Designing a minibinder for Acinetobacter cytochrome b562

This site on Acinetobacter cytochrome b562 poses a problem of mixed chemistry: its helices present nonpolar side chains among charged and polar ones. A binder has to cover the greasy surface while leaving the polar groups with water or a partner.

Target sequence: MKTVWFSALFLSCFGLSHLATAATLHDNMVTIATAYADFNKSTNANDASSALTKMRMAALDSKTSKPNKLKNQPDNSAPVKDYQAGLDQLVAEIDKTSGLVKANQLAQAKVEGKNLLNIRNENHKRFK

Starting binder, 64 residues: EDDEDIDEDEFWDRLAAFLSAIDRLERRIAAGDGGDNADLRRALPRLIRRFDRFVDSYRRRSRQ

Backbone model:
Amino acid sequence: MKTVWFSALFLSCFGLSHLATAATLHDNMVTIATAYADFNKSTNANDASSALTKMRMAALDSKTSKPNKLKNQPDNSAPVKDYQAGLDQLVAEIDKTSGLVKANQLAQAKVEGKNLLNIRNENHKRFK
Amino acid sequence: EDDEDIDEDEFWDRLAAFLSAIDRLERRIAAGDGGDNADLRRALPRLIRRFDRFVDSYRRRSRQ
């Protein structure tokens, strides 16, 4: 019994290492971009909500990274906090847009979702 | 590194242009609700397919 547990734990370590690999900031920015495109082309609530969820997860994961411009800044510095606040602003707007999708207001969600582009561009301008 | 930033900026610029073009075409179709907009209604799916290919191309290049 203990031997079986040890073998299962060993196999889980390989799986955990793969699952625990964090996406790079570049990967997260690509996911934000393509998920936003997927949201805008969606024609139903499920596809729209799925796209916004992918976008949200990538935005949150981006908070654990520093863009090149901020690489030499301490993690608790004002510039890094401002970067993270910009991502929090993006997440909040994603949540607002998602709320409209869940309320069966896809057309309204598409209008609200234009503000996601504005927030992304302002954030990118400050921290590229 | 700088090439990645240029590709991302170009992607978002072209993404915005595609979305604007789709929005404009959809509005023209809606405005011509009693008229001959069969050409516009055929053009919209073609534009959406071009948008899809544009996004897929970016996704493929970015997987590296």
């Amino acid at each position: 019994m203990k031997t079986v547990w040890f073998s299962a734990l060993f196999l889980s370590c390989f799986g955990l290492s793969h699952l625990a690999t964090a996406a790079t900031l570049h990967d997260n920015m690509v996911t934000i971009a393509t998920a936003y495109a997927d949201f805008n082309k969606s024609t139903n609530a499920n596809d729209a909500s799925s796209a916004l969820t992918k976008m949200r997860m990538a935005a949150l994961d981006s908070k654990t990274s520093k863009p090149n411009k901020l690489k030499n800044q301490p993690d608790n510095s004002a510039p890094v906090k401002d970067y993270q606040a910009g991502l929090d602003q993006l997440v909040a707007e994603i949540d607002k847009t998602s709320g409209l999708v869940k309320a069966n207001q896809l057309a309204q969600a598409k209008v609200e979702g234009k503000n996601l582009l504005n927030i992304r561009n302002e954030n990118h301008k400050r921290f590229k | 590194e700088d090439d990645e930033d240029i590709d991302e900026d170009e992607f978002w610029d072209r993404l915005a242009a595609f979305l604007s073009a789709i929005d404009r075409l959809e509005r023209r179709i809606a405005a011509g609700d009693g008229g001959d907009n069969a050409d516009l209604r055929r053009a919209l799916p073609r534009l959406i397919r071009r948008f899809d290919r544009f996004v897929d191309s970016y996704r493929r290049r970015s997987r590296q």

All structures and binding outcomes here are predicted by computation, and none is measured in a laboratory. Each design is made from the running best, initially the starting binder, and compared with it. Residues belong to the binder unless marked as the target's.

1. Do E4→R and V55→G together affect how the binder binds the target? Prediction: They seem to, and binding weakens. Beforehand, loop residue E4 rests against target H26, and V55 in helix 2 against target T34 and A37. The variant cannot be placed reliably. Glycine may cost both packing and helix stability, but the blame cannot be divided between the substitutions. Neither is kept.

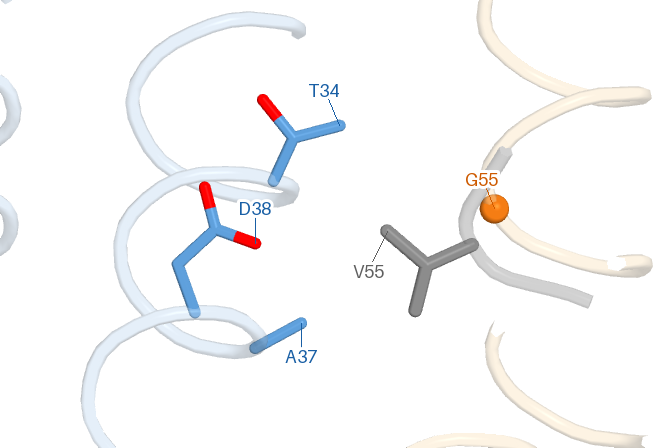
V55→G laid onto the earlier pose, with the old residue gray, the new one orange, and target T34, A37 and D38 blue. Each close-up shows one of several predicted models, with close polar atoms joined by dashes; some don't hold up in repeat predictions, and the text doesn't count them.

2. After D9→Q, does the binder attach better than before? Prediction: No, about as before. D9 in helix 1 lies against target H124 and hydrogen-bonds to it. Glutamine gives up the packing but hydrogen-bonds to target R120 and H124, while binder R27 comes near the like-charged target K114. These changes may offset one another. D9 stays.

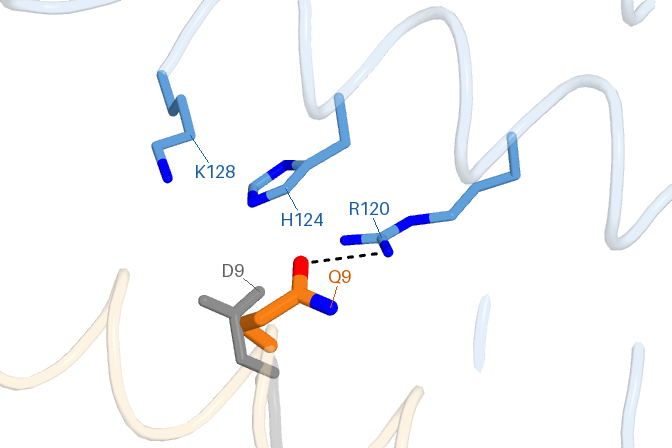
D9→Q with target R120, H124 and K128.

3. Does the variant with E8→G and F51→L bind less or more avidly than the running best? Prediction: Less avidly. E8 in helix 1 forms a salt bridge with target R120, and F51 in helix 2 covers target A37 and K41. No dependable binding arrangement emerges after the change. Losing the charge, the ring or both could be responsible, and the pair is dropped.

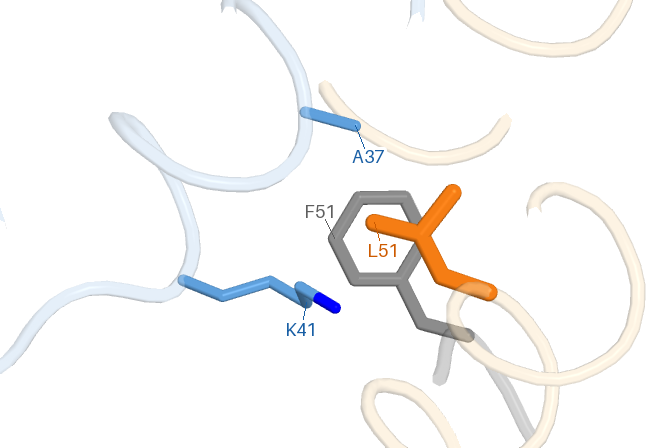
F51→L with target A37 and K41.

4. How do W12→F and Y58→F affect the thermodynamic favourability of binding? Prediction: It goes down. W12 in helix 1 nestles among target I32, A33, Y36, L117 and R120, while Y58 in helix 2 meets target V30 and T34. The variant's placement is uncertain. Retaining aromatic rings is apparently not enough, though the smaller ring at 12 and missing hydroxyl at 58 cannot be judged separately. Both substitutions are discarded.

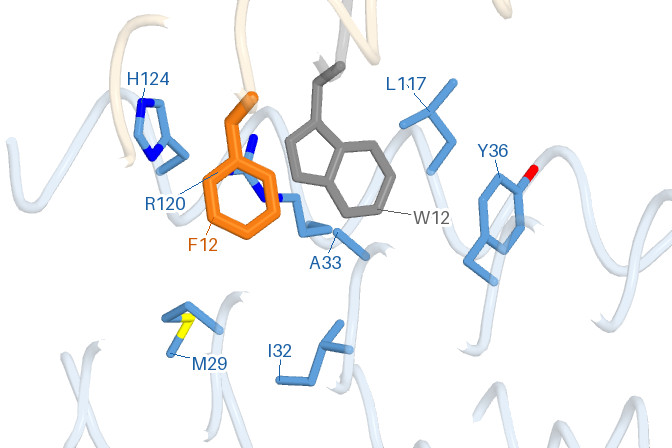
W12→F with target residues including I32, A33, Y36, L117 and R120.

5. Is it true that L19→T would leave binding unaffected? Prediction: No, binding would drop. L19 in helix 1 leans on target Y36 and N40, whereas the threonine variant has no trustworthy fit. Shorter, more polar and less suited to a helix, threonine probably covers this surface poorly. L19 stays.

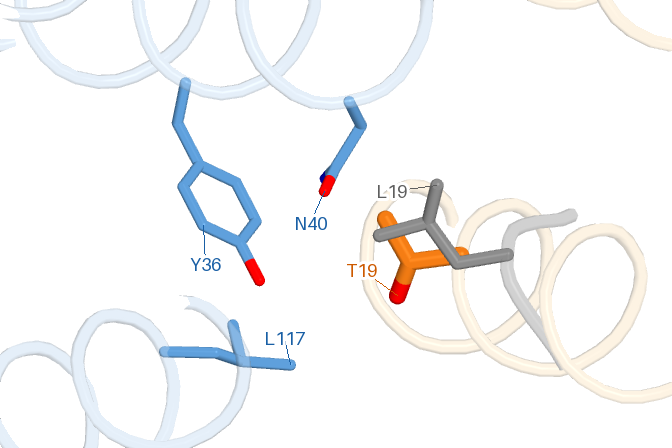
L19→T with target Y36, N40 and L117.

6. Assume D52→P is introduced. Is binding expected to drop? Prediction: Yes, sharply. D52 in helix 2 lies against target K41 and forms a salt bridge with it. Proline removes the charge and cannot donate a backbone hydrogen bond, so it may also distort the helix. The variant finds no convincing position on the target and is set aside.

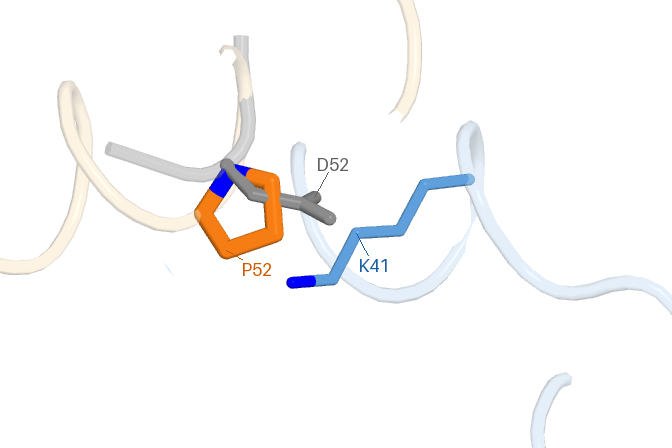
D52→P laid onto the earlier pose, with target K41.

7. Does E4→Y affect how the binder binds? Prediction: It doesn't appear to. Glutamate in this loop touches target H26, whereas tyrosine only grazes target N68. The original contact therefore seems to contribute little. The running best keeps E4.

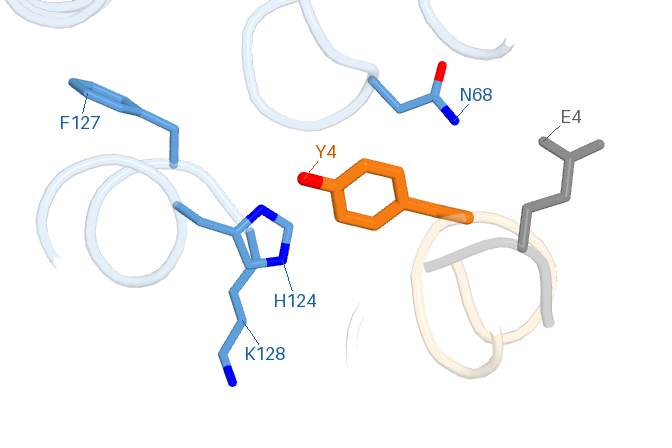
E4→Y, with the old binder laid onto the new pose, near target N68, H124, F127 and K128.

8. After E1→A, does the binder attach better? Prediction: No, about as before. Neither side chain makes a lasting target contact from the terminal loop, which may explain the indifference. Elsewhere, Y58 loses touch with target T34 at no evident cost. The substitution is not retained.

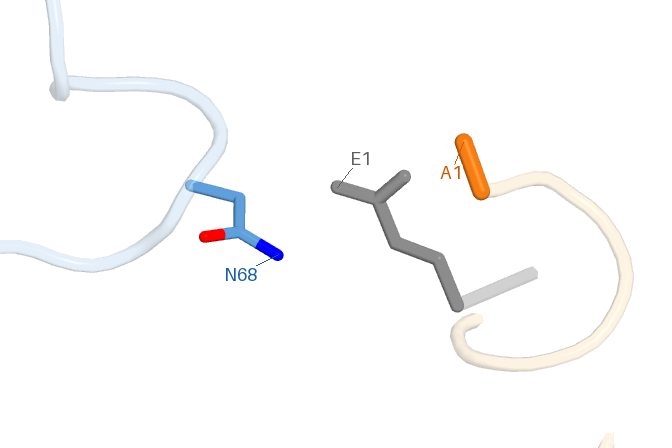
E1→A with target N68.

9. Does the variant with E1→D and E8→D bind less or more avidly than the running best? Prediction: Less avidly. Both substitutions preserve charge and shorten the side chain. Loop residue E1 has no regular partner, while E8 pairs with target R120, so lost reach at position 8 is a plausible cause. However, the variant's contacts are unresolved and neither substitution is tested alone. Both glutamates stay.

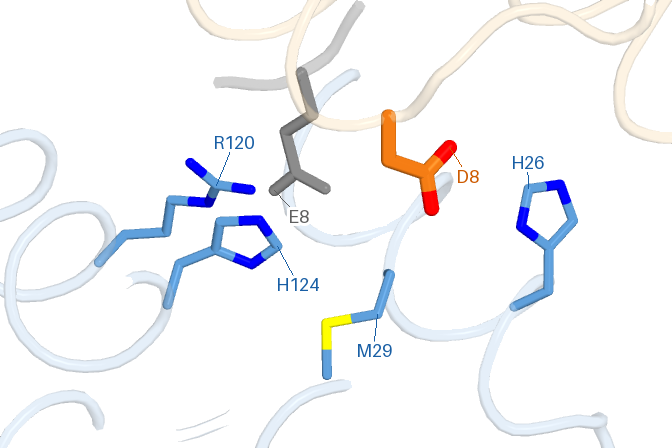
E8→D with target H26, M29, R120 and H124.

10. How does S62→N affect the thermodynamic favourability of binding? Prediction: It goes up. S62 in helix 2 sits against target V30. Asparagine preserves that contact and adds a hydrogen bond to target H26, probably because its amide reaches farther than serine's hydroxyl. This design becomes the running best.

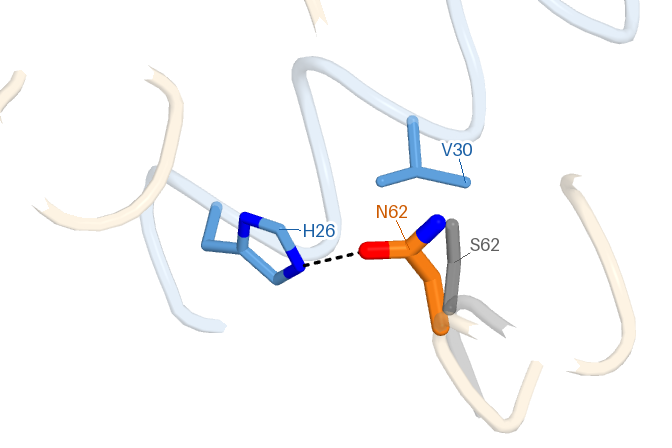
S62→N with target H26 and V30.

11. Is it true that D7→T would leave binding unaffected? Prediction: Yes, essentially unaffected. In the loop just before helix 1, neither aspartate nor threonine engages the target consistently, so the charge here seems dispensable. The running best is unchanged.

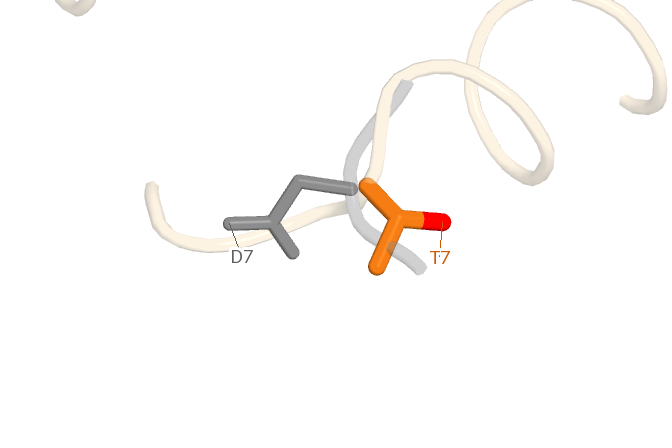
D7→T, with no target residue close enough to draw.

12. Assume R59→S is introduced. Is binding expected to drop? Prediction: Yes, by a large margin. R59 in helix 2 lies along target T34 and forms a salt bridge with target D38, while serine merely brushes target V30 and T34. The binder shifts: N62 gains a backbone hydrogen bond to target H26, but D9 loses a salt bridge to target R120, and L15 leaves target Y36 and A37. Arginine's length and charge thus appear to help seat both helices. R59 stays.

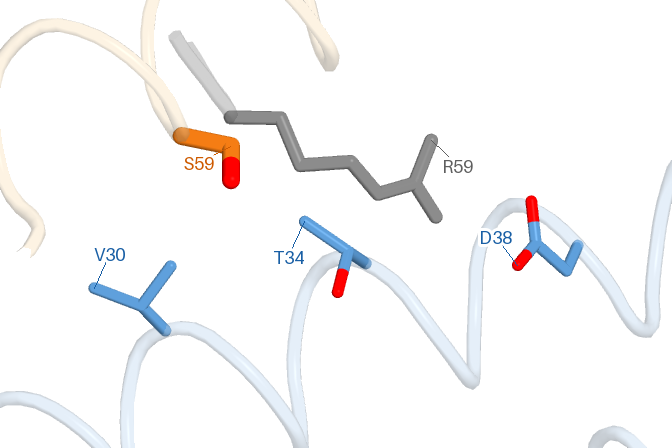
R59→S with target V30, T34 and D38.

13. Does W12→S affect how the binder binds? Prediction: It seems to, and binding weakens greatly. Tryptophan's broad ring spans target I32, A33, Y36, L117 and R120, and with serine no reliable complex emerges. A small polar side chain presumably leaves this largely nonpolar patch unfilled. W12 is retained.

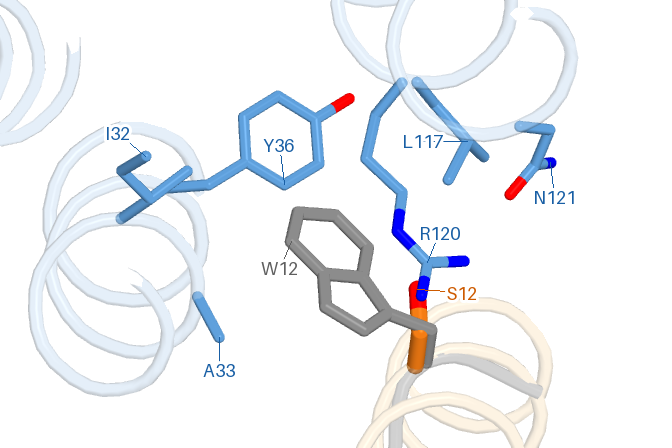
W12→S laid onto the earlier pose, with target I32, A33, Y36, L117, R120 and N121.

14. After F51→Y, does the binder attach better than before? Prediction: Yes, it attaches better. Phenylalanine in helix 2 contacts target A37 and K41. Tyrosine stays against target A37 and hydrogen-bonds to its backbone, suggesting that the hydroxyl adds a polar anchor while the ring still supplies packing. Y51 joins N62 in the running best.

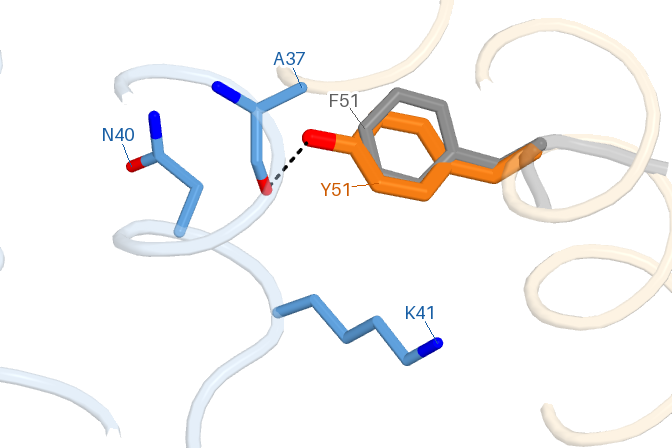
F51→Y with target A37, N40 and K41.

15. Does the A21→I variant bind less or more avidly than the running best? Prediction: About equally avidly. Neither residue has a persistent target contact from this spot in helix 1, so the added nonpolar bulk seems to have nothing on the target to cover. A21 stays.

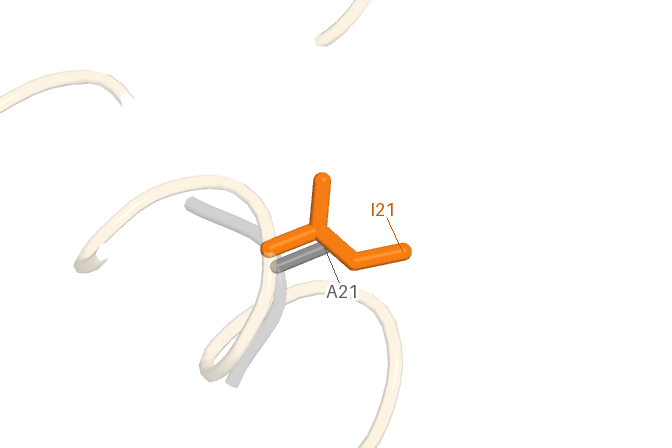
A21→I, with no target residue close enough to draw.

16. How do P45→R and I48→Q affect the thermodynamic favourability of binding? Prediction: It goes up. Both positions lie in helix 2 and lack stable target contacts before and after, so contacts do not explain the gain. Replacing proline might steady the helix, but neither substitution can be credited alone. Both enter the running best.

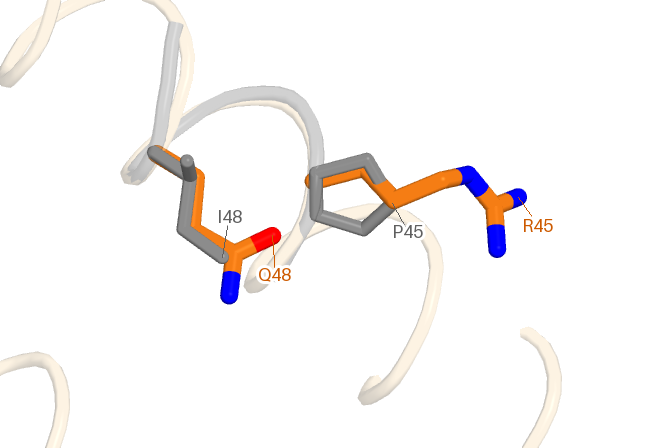
P45→R and I48→Q, with no target residue close enough to draw.

17. Is it true that D7→T would leave binding unaffected in this newer running best? Prediction: Yes, essentially unaffected. With Y51, R45 and Q48 now present, this loop position still has no regular target partner with either side chain. D7 stays.

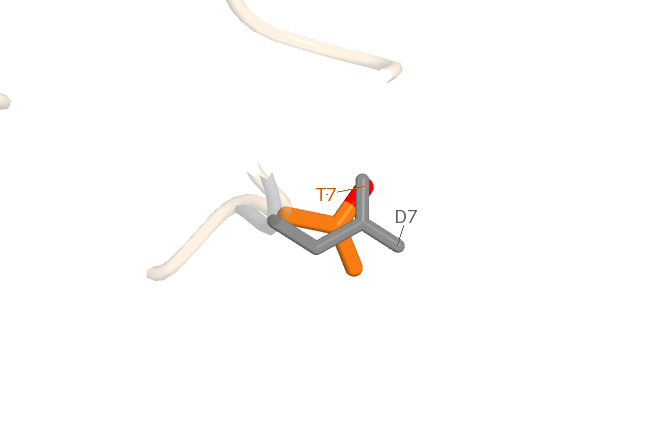
D7→T, with the old binder laid onto the new pose and no target residue close enough to draw.

18. Assume F11→V is introduced. Is binding expected to drop? Prediction: Yes, it drops. F11 in helix 1 presses on target A33, which valine scarcely reaches. D9 also loses its packing against target H124, and L15 against target Y36 and A37. New contacts of E8, A16 and D52 with target M29, L117 and K41, respectively, apparently fail to compensate. The ring may help seat the helix, and F11 stays.

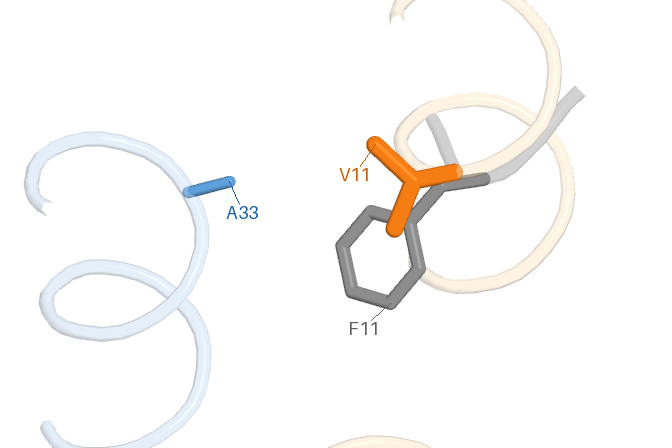
F11→V with target A33.

The best overall is design 16, which carries P45→R, I48→Q, F51→Y and S62→N. It is predicted to bind far better than the starting binder, with a confidently modelled interface.

Final sequence: EDDEDIDEDEFWDRLAAFLSAIDRLERRIAAGDGGDNADLRRALRRLQRRYDRFVDSYRRRNRQ

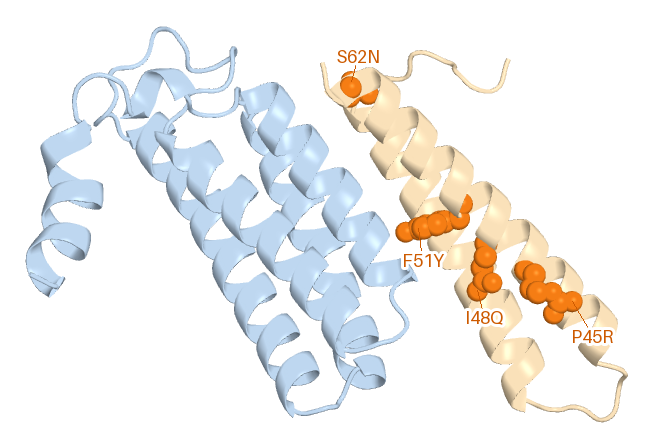
The final complex, with the target pale blue, the binder pale orange and the side chains that differ from the start as orange spheres.

For this target, the predictions favour large nonpolar side chains on helix 1: tryptophan at 12 for the patch around target Y36 and L117, phenylalanine at 11 over target A33, and leucine at 19 beside target N40. L15, V55 and Y58 extend this packing, though none is tested alone.

Around that core, they favour complementary charges and hydrogen bonds added without sacrificing packing. Arginine at 59, facing target D38, has the clearest support among the charges, while E8, D9, D23 and D52 pair with basic target residues. Tyrosine at 51 suits the backbone of target A37, and asparagine at 62 suits target H26. Away from the interface, R45 and Q48 are favoured as a pair, whereas the single substitutions at 1, 4, 7 and 21 offer little. The predictions argue against shrinking F11, W12, L19 or R59, and against putting proline into the contacting stretch of helix 2.